Biochemist: The target is the bacterial addiction module toxin RelE: MIVRFSKTYKKQYKKLTPKLQKQTRLRIELWQEDPGNAILRHHELKGKLKGSYSINITGDVRAIYEIIDDEIYLYQMIGTHSQLYE

The starting design is an 81-residue minibinder: MSSAIFDMSEDDLFEIVEEMVIKAESPGKLKDFFDRWAREYRKNGKGKLFKRVVRRILKKIDDYPKFKKELEEILKEVLSQ

Co-folded model of the target and the binder:
């Protein structure tokens, strides 16, 4: 498992409050250890983002990643539901 | 629609490519990886970026003893494109 972050994700992450940045790190760690944990609401996206996956951070904030060559987990975006899908 | 793979820094791309080289199970899989990724980066206008990463791997070729001969040949082929 190779976990990496896009330039877009890094810019969005930098705009988060320190508390939300810390929560994001904890949720990504949980995702690595227990991806089926109910608090993550981990699922594959549909429509335009089909093939990408979502995990919940807190409230309405989600992180979106894609899988490349079955080994690379590339986080592409983080934000609220409306920021990501609308 | 395009993959976020083209939205990575050169250093992040280098680290991915290096790890794929280290983890490669066969020369065939190694060649397949480089052929596919070189082609995709060219198609997305980033062929020069991928070649820079390839040159960095080649400069450090002694760090990758597993399939070193095959890797060197593959990297030189990519650079010739």
């Amino acid at each position: 498992m190779i976990v990496r972050f896009s330039k877009t994700y890094k810019k969005q992450y930098k705009k988060l409050t320190p508390k939300l940045q810390k929560q994001t790190r904890l949720r990504i760690e949980l995702w690595q250890e227990d991806p089926g944990n109910a608090i993550l609401r981990h699922h594959e996206l549909k429509g335009k983002l089909k093939g990408s996956y979502s995990i919940n951070i807190t409230g309405d904030v989600r992180a979106i990643y894609e899988i490349i060559d079955d080994e690379i987990y590339l986080y592409q975006m983080i934000g609220t539901h409306s920021q990501l899908y609308e | 629609m395009s993959s976020a793979i083209f939205d990575m820094s050169e250093d992040d791309l280098f680290e991915i490519v290096e790890e794929m080289v280290i983890k490669a199970e066969s020369p065939g899989k190694l060649k397949d990886f480089f052929d596919r990724w070189a082609r995709e980066y060219r198609k997305n206008g980033k062929g020069k970026l991928f070649k820079r990463v390839v040159r960095r791997i080649l400069k450090k070729i002694d760090d990758y003893p597993k399939f070193k001969k095959e890797l060197e040949e593959i990297l030189k082929e990519v650079l010739s494109q």

Where do they meet?

Structural biologist: Mostly along RelE's strands, where hydrophobic Ile2, Ile68, Ile72 and Leu74 lie among charged Arg4, Glu66 and Glu71. The site also includes its Asp69 and a polar patch of Ser6, Lys7, Thr8 and Lys10. All structures and binding effects here are computed and would need experimental confirmation.

Biochemist: Should I expect Met1→Tyr with Ser9→Asp to leave binding intact, or change it?

Structural biologist: Change it for the better, by prediction. Neither residue at binder position 1 makes steady contact. In the binder's opening loop, Ser9 only grazes target Lys7, whereas Asp9 rests against it and forms a salt bridge with target Lys10. That charge pairing plausibly helps, although it isn't isolated and binder Asp7 loses a hydrogen bond to target Ser6. This variant becomes the template for further substitutions.

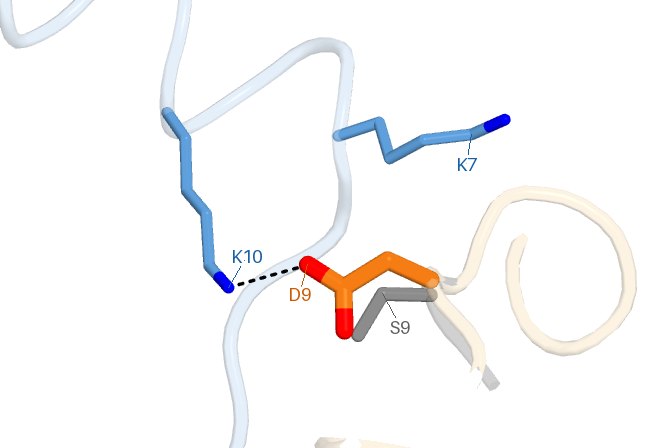
Ser9→Asp beside target Lys7 and Lys10, with the old side chain gray, the new one orange and target residues blue. Each close-up shows one of several predicted models, with close polar atoms joined by dashes; only those that persist from model to model count as bonds in the text.

Biochemist: If the binder carried Met20→Leu and Lys23→Met, would binding get stronger?

Structural biologist: No, it is predicted to weaken, so the template stays. In the binder's first helix, Leu20 packs against target Ile2, Glu71 and Ile72, which Met20 only brushes. Met23 reaches target Ile2 but gives up lysine's salt bridge to target Glu71, perhaps costing more than the packing repays.

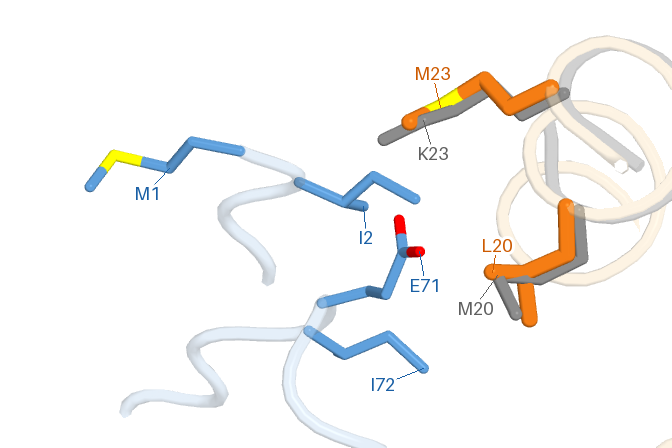
Met20→Leu and Lys23→Met beside target Met1, Ile2, Glu71 and Ile72.

Biochemist: Sort Asp7→Gln with Asp9→Glu: stronger binder, weaker binder, or no change?

Structural biologist: A far weaker binder, as modelled, with no reliable placement on RelE. The template's loop residue Asp7 lies against target Ser6 and Lys7, pairs backbones with that lysine, and hydrogen-bonds to target Thr8's side chain and backbone. Glutamine may fit this network poorly, though lengthening binder Asp9 could also hurt.

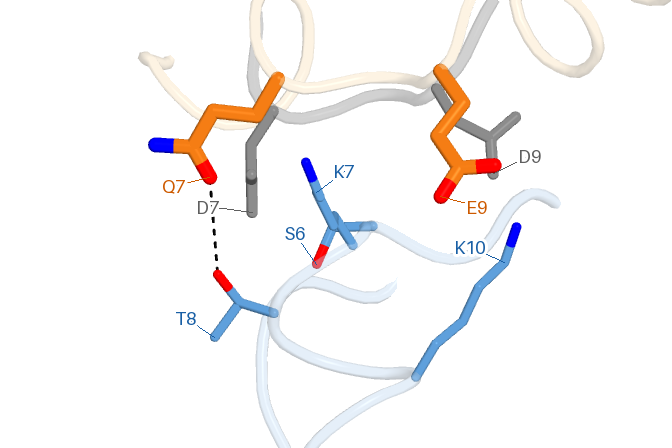
Asp7→Gln and Asp9→Glu beside target Ser6, Lys7, Thr8 and Lys10.

Biochemist: Does Ile5→His cost us anything?

Structural biologist: Yes, predicted binding drops. Ile5 in the binder's loop leans on target Leu74; histidine instead meets target Ile68 and makes a backbone hydrogen bond to target Glu66. A polar ring probably suits this hydrophobic surface less well.

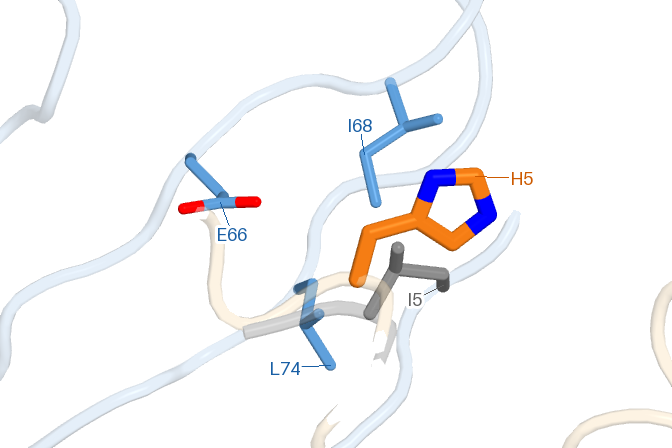
Ile5→His beside target Glu66, Ile68 and Leu74.

Biochemist: Would Met20→Phe leave binding intact, or change it?

Structural biologist: Change it for the worse, in the model. Methionine lightly touches target Ile2, Glu71 and Ile72, while phenylalanine only skims the glutamate. A rigid ring may settle here less easily than a flexible chain.

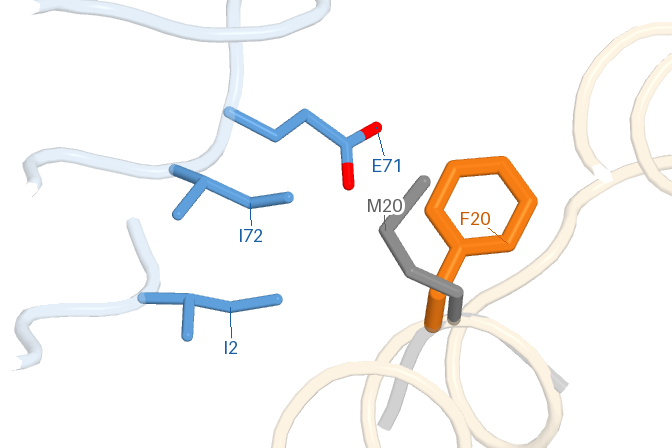
Met20→Phe beside target Ile2, Glu71 and Ile72.

Biochemist: Would Lys23→Arg make binding stronger?

Structural biologist: No, expected binding stays about the same. Arginine preserves the positive charge and the salt bridge to target Glu71, and added packing against target Ile2 brings no clear benefit. The template keeps Lys23.

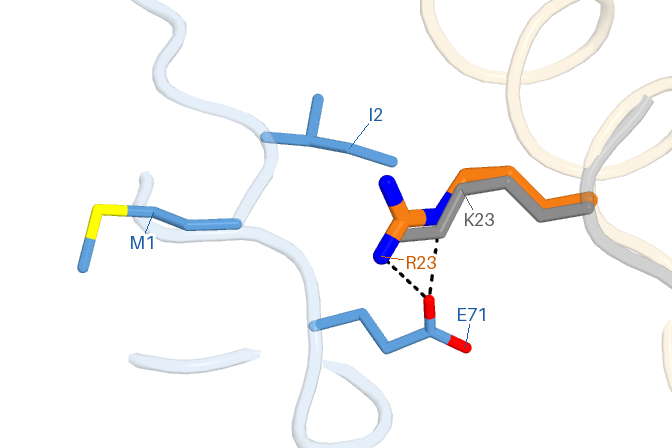
Lys23→Arg beside target Met1, Ile2 and Glu71.

Biochemist: Where does Asp7→Glu with Glu19→Arg fall: stronger, weaker, or unchanged?

Structural biologist: Predicted binding is far weaker, with no dependable bound structure. Glutamate keeps binder Asp7's charge but may overshoot its hydrogen bonds to target Thr8. Binder Glu19 contacts target Ile2 and pairs with target Arg4, which an arginine could repel. Either substitution might be responsible.

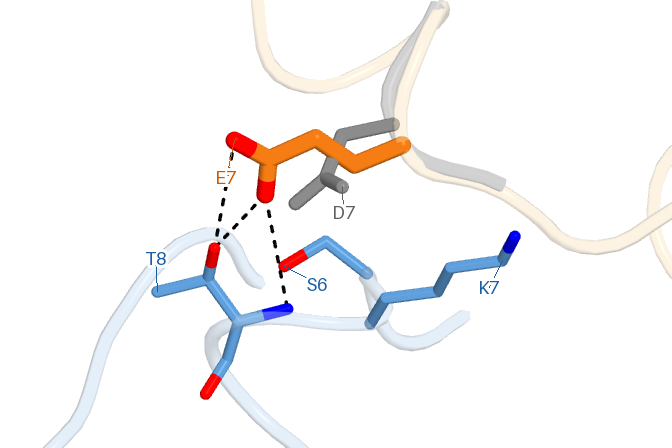
Asp7→Glu beside target Ser6, Lys7 and Thr8.

Biochemist: Is there a cost to combining Glu19→Tyr, Tyr41→Trp and Asp63→Lys?

Structural biologist: No, computed binding improves, and all three enter the template. Tyr19, in the first helix, gives up the salt bridge to target Arg4 but packs against target Met1 and Ile2, hydrogen-bonding to that methionine's backbone and to target Glu71. Binder Met20 gains packing with target Ile72, while binder Asp7 loses it with target Ser6. Positions 41 and 63, in the binder's second and third helices, make no steady contact before or after, so Tyr19 is the likeliest contributor, though unproven.

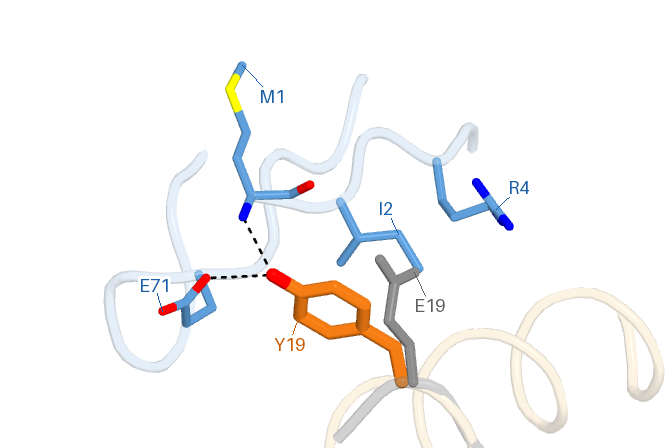
Glu19→Tyr beside target Met1, Ile2, Arg4 and Glu71.

Biochemist: Should Asp12→Thr with Lys23→Arg preserve binding, or change it?

Structural biologist: The prediction is a change for the better, and both join the template. Thr12, in the first helix, trades a salt bridge with target Lys10 for a hydrogen bond and adds packing against target Arg4. Arg23 restores the bridge to target Glu71, which Lys23 no longer holds steadily, so arginine may matter more in this setting. Binder Asp7 regains its contacts with target Ser6, while binder Ile5 and Met8 lose some packing. The credit can't be divided.

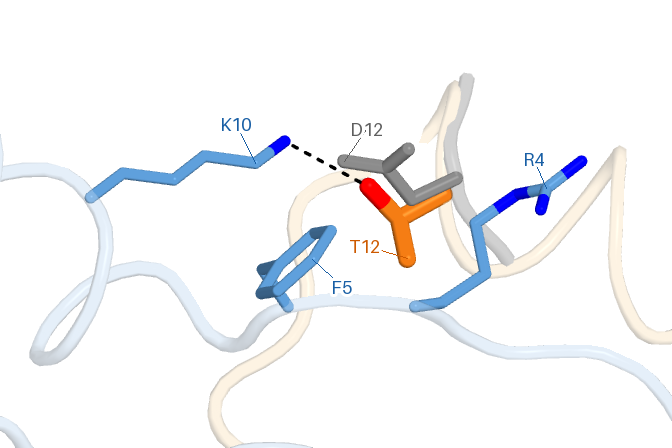
Asp12→Thr beside target Arg4, Phe5 and Lys10.

Biochemist: With Tyr1→Met and Asp7→Lys, would binding strengthen?

Structural biologist: No, it is expected to weaken sharply, and the binder's position becomes uncertain. In this template, Tyr1 touches target Ile68 and hydrogen-bonds to target Asp69, so removing it may matter. The new lysine also puts positive charge beside target Lys7 and cannot accept hydrogen bonds as aspartate's side chain does.

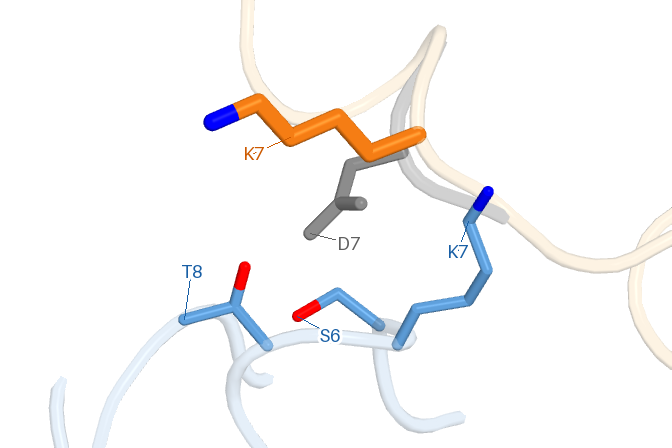
Asp7→Lys, overlaid on the template's pose, beside target Ser6, Lys7 and Thr8.

Biochemist: Which bin takes Glu15→Lys: stronger, weaker, or no change?

Structural biologist: Far weaker, by prediction. This first-helix position still packs against target Arg4, but the salt bridge disappears. With only one substitution, swapping attraction for repulsion is a persuasive explanation.

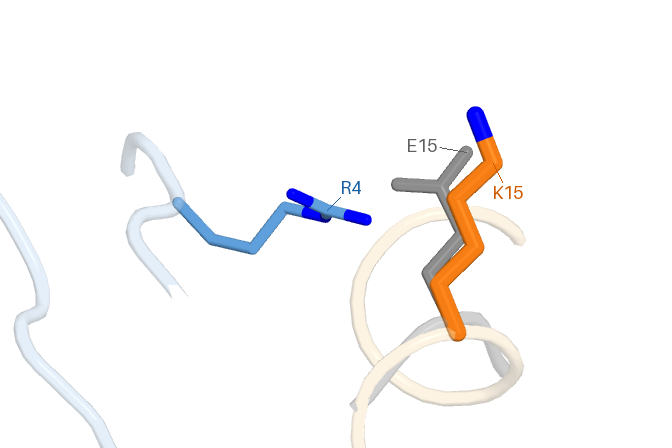
Glu15→Lys beside target Arg4.

Biochemist: Do Tyr19→Val and Met20→Arg cost us binding?

Structural biologist: Yes, the computed loss is large, and no trustworthy complex emerges. Valine lacks tyrosine's reach and hydroxyl for engaging target Met1 and Glu71, while arginine brings charge where methionine meets hydrophobic target Ile72. Both could hurt.

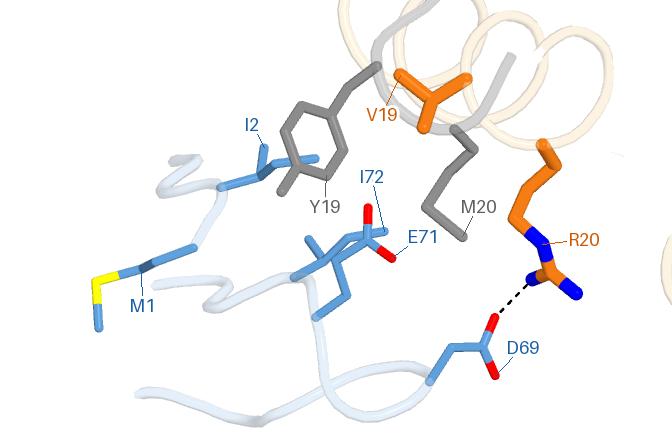
Tyr19→Val and Met20→Arg beside target Met1, Ile2, Glu71 and Ile72.

Biochemist: Will Asp7→Phe with Ile16→Val leave binding intact, or alter it?

Structural biologist: Alter it, much for the worse in the model, leaving the docking unresolved. Phenylalanine can't reproduce aspartate's hydrogen bonds to target Ser6 and Thr8. Valine shortens a first-helix side chain that sits against target Arg4 and Ile72, possibly loosening that fit.

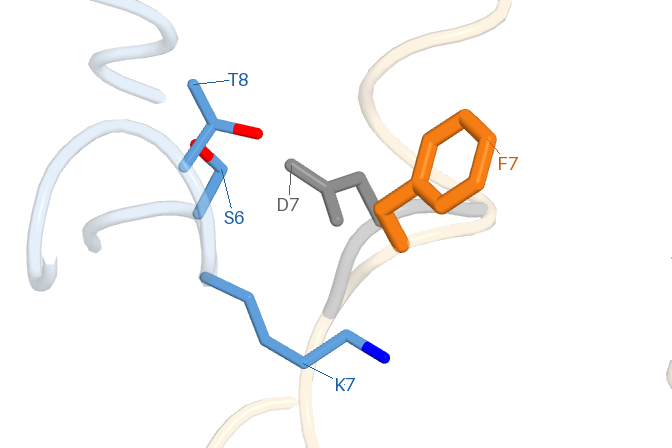
Asp7→Phe, overlaid on the template's pose, beside target Ser6, Lys7 and Thr8.

Biochemist: Would a variant with Ala4→Gly and Tyr19→Arg bind more strongly?

Structural biologist: No, predicted binding falls steeply, with no convincing arrangement on RelE. Glycine removes the methyl group near target Gln76 and may slacken the binder's loop. Arginine replaces a ring that covers target Met1, Ile2 and Glu71, and could be repelled by target Arg4.

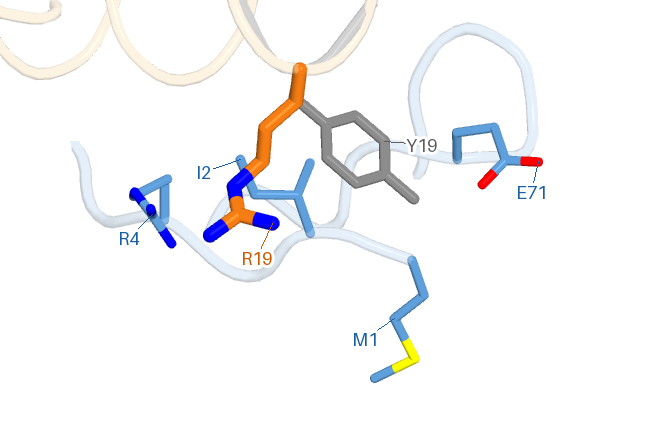
Tyr19→Arg, overlaid on the template's pose, beside target Met1, Ile2, Arg4 and Glu71.

Biochemist: How would you sort Met20→Trp: stronger, weaker, or unchanged?

Structural biologist: Far weaker, as computed, and the new contacts can't be read reliably. Methionine rests on target Ile72. Given the phenylalanine variant too, I infer that bulky rings fit poorly here.

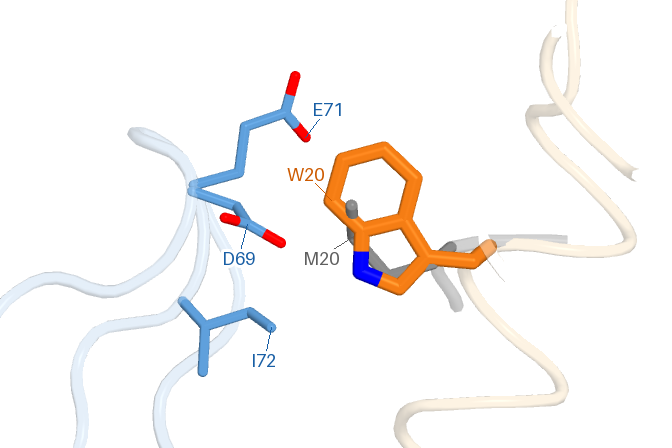
Met20→Trp beside target Asp69, Glu71 and Ile72.

Biochemist: Do we lose anything with Ala4→Pro, Asp7→Arg and Phe33→Pro?

Structural biologist: Yes, a great deal of predicted binding, and no clear binding mode remains. Arginine may disrupt the network at target Ser6, Lys7 and Thr8. Pro4 constrains the loop where alanine meets target Gln76. Binder Phe33 hardly reaches target Asp69, but proline could break the second helix. These effects can't be separated.

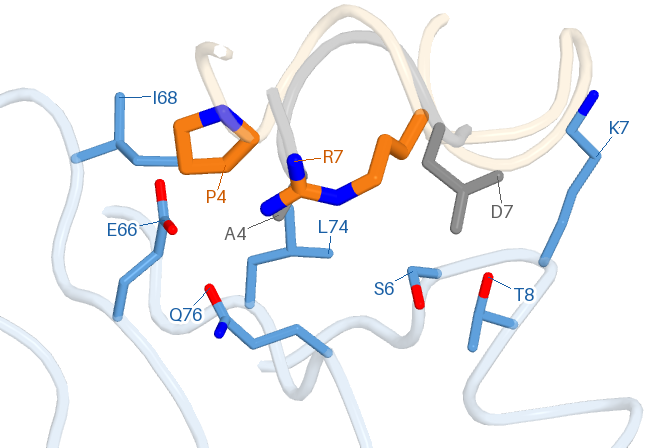
Asp7→Arg and Ala4→Pro, overlaid on the template's pose, beside target Ser6, Lys7, Thr8, Glu66 and Gln76.

Biochemist: Should I expect Met8→Val to leave binding intact, or change it?

Structural biologist: Change it for the better, by prediction, so valine enters the template. Both side chains contact target Leu74, which alone doesn't explain the gain. The smaller, branched residue may reseat the loop: binder Ser3 and Ala4's backbone gain hydrogen bonds to target Glu66, and binder Ile5 returns to target Leu74. Meanwhile, binder Tyr1 releases target Ile68 and Asp69, and binder Ser2 releases target Glu66.

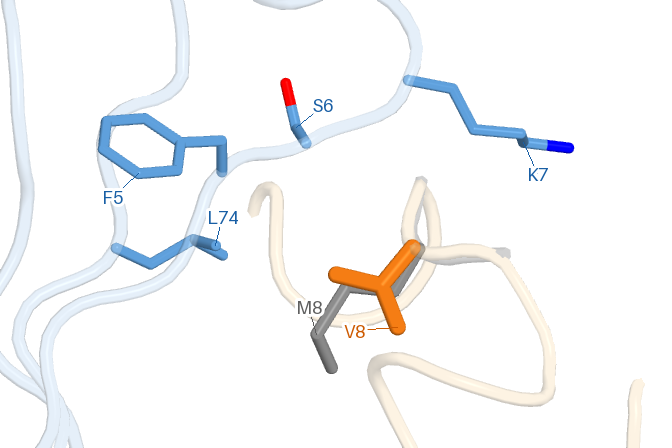
Met8→Val beside target Phe5, Ser6, Lys7 and Leu74.

Biochemist: Which design comes out best overall?

Structural biologist: That variant, predicted to bind far better than the start. It carries Met1→Tyr, Met8→Val, Ser9→Asp, Asp12→Thr, Glu19→Tyr, Lys23→Arg, Tyr41→Trp and Asp63→Lys: YSSAIFDVDEDTLFEIVEYMVIRAESPGKLKDFFDRWAREWRKNGKGKLFKRVVRRILKKIDKYPKFKKELEEILKEVLSQ

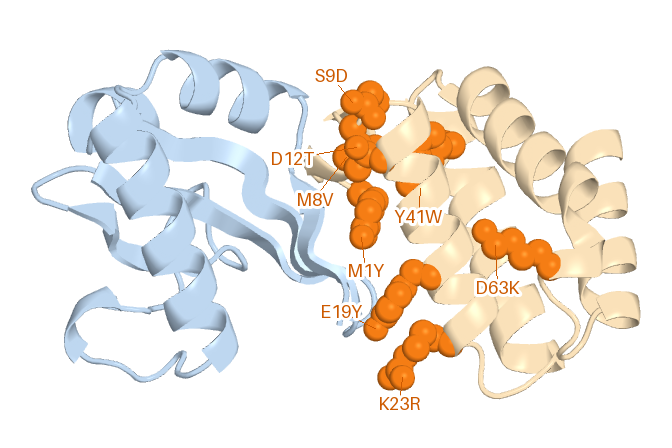
The final complex, with RelE pale blue, the binder pale orange and side chains that differ from the start as orange spheres.

Biochemist: So what does RelE want from a binder?

Structural biologist: The predictions favor acidic and polar groups facing its basic patch: binder Asp7 at target Ser6 through Thr8, binder Asp9 and Thr12 at target Lys10, and binder Glu15 at target Arg4. Every variant replacing Asp7 fares far worse, though each has other substitutions too.

Along the strands, they favor aliphatic side chains at binder positions 5, 8, 16 and 20, covering target Ile68, Ile72 and Leu74. Binder Tyr19 supplies a hydrogen-bonding ring near target Met1, and binder Arg23 a positive partner for target Glu71. Binder Arg36 and Trp37 engage target Asp69, but no variant tests them.

They argue against positive charge at binder positions 7, 15 and 19, most directly at 15, and against histidine at 5 or bulky rings at 20.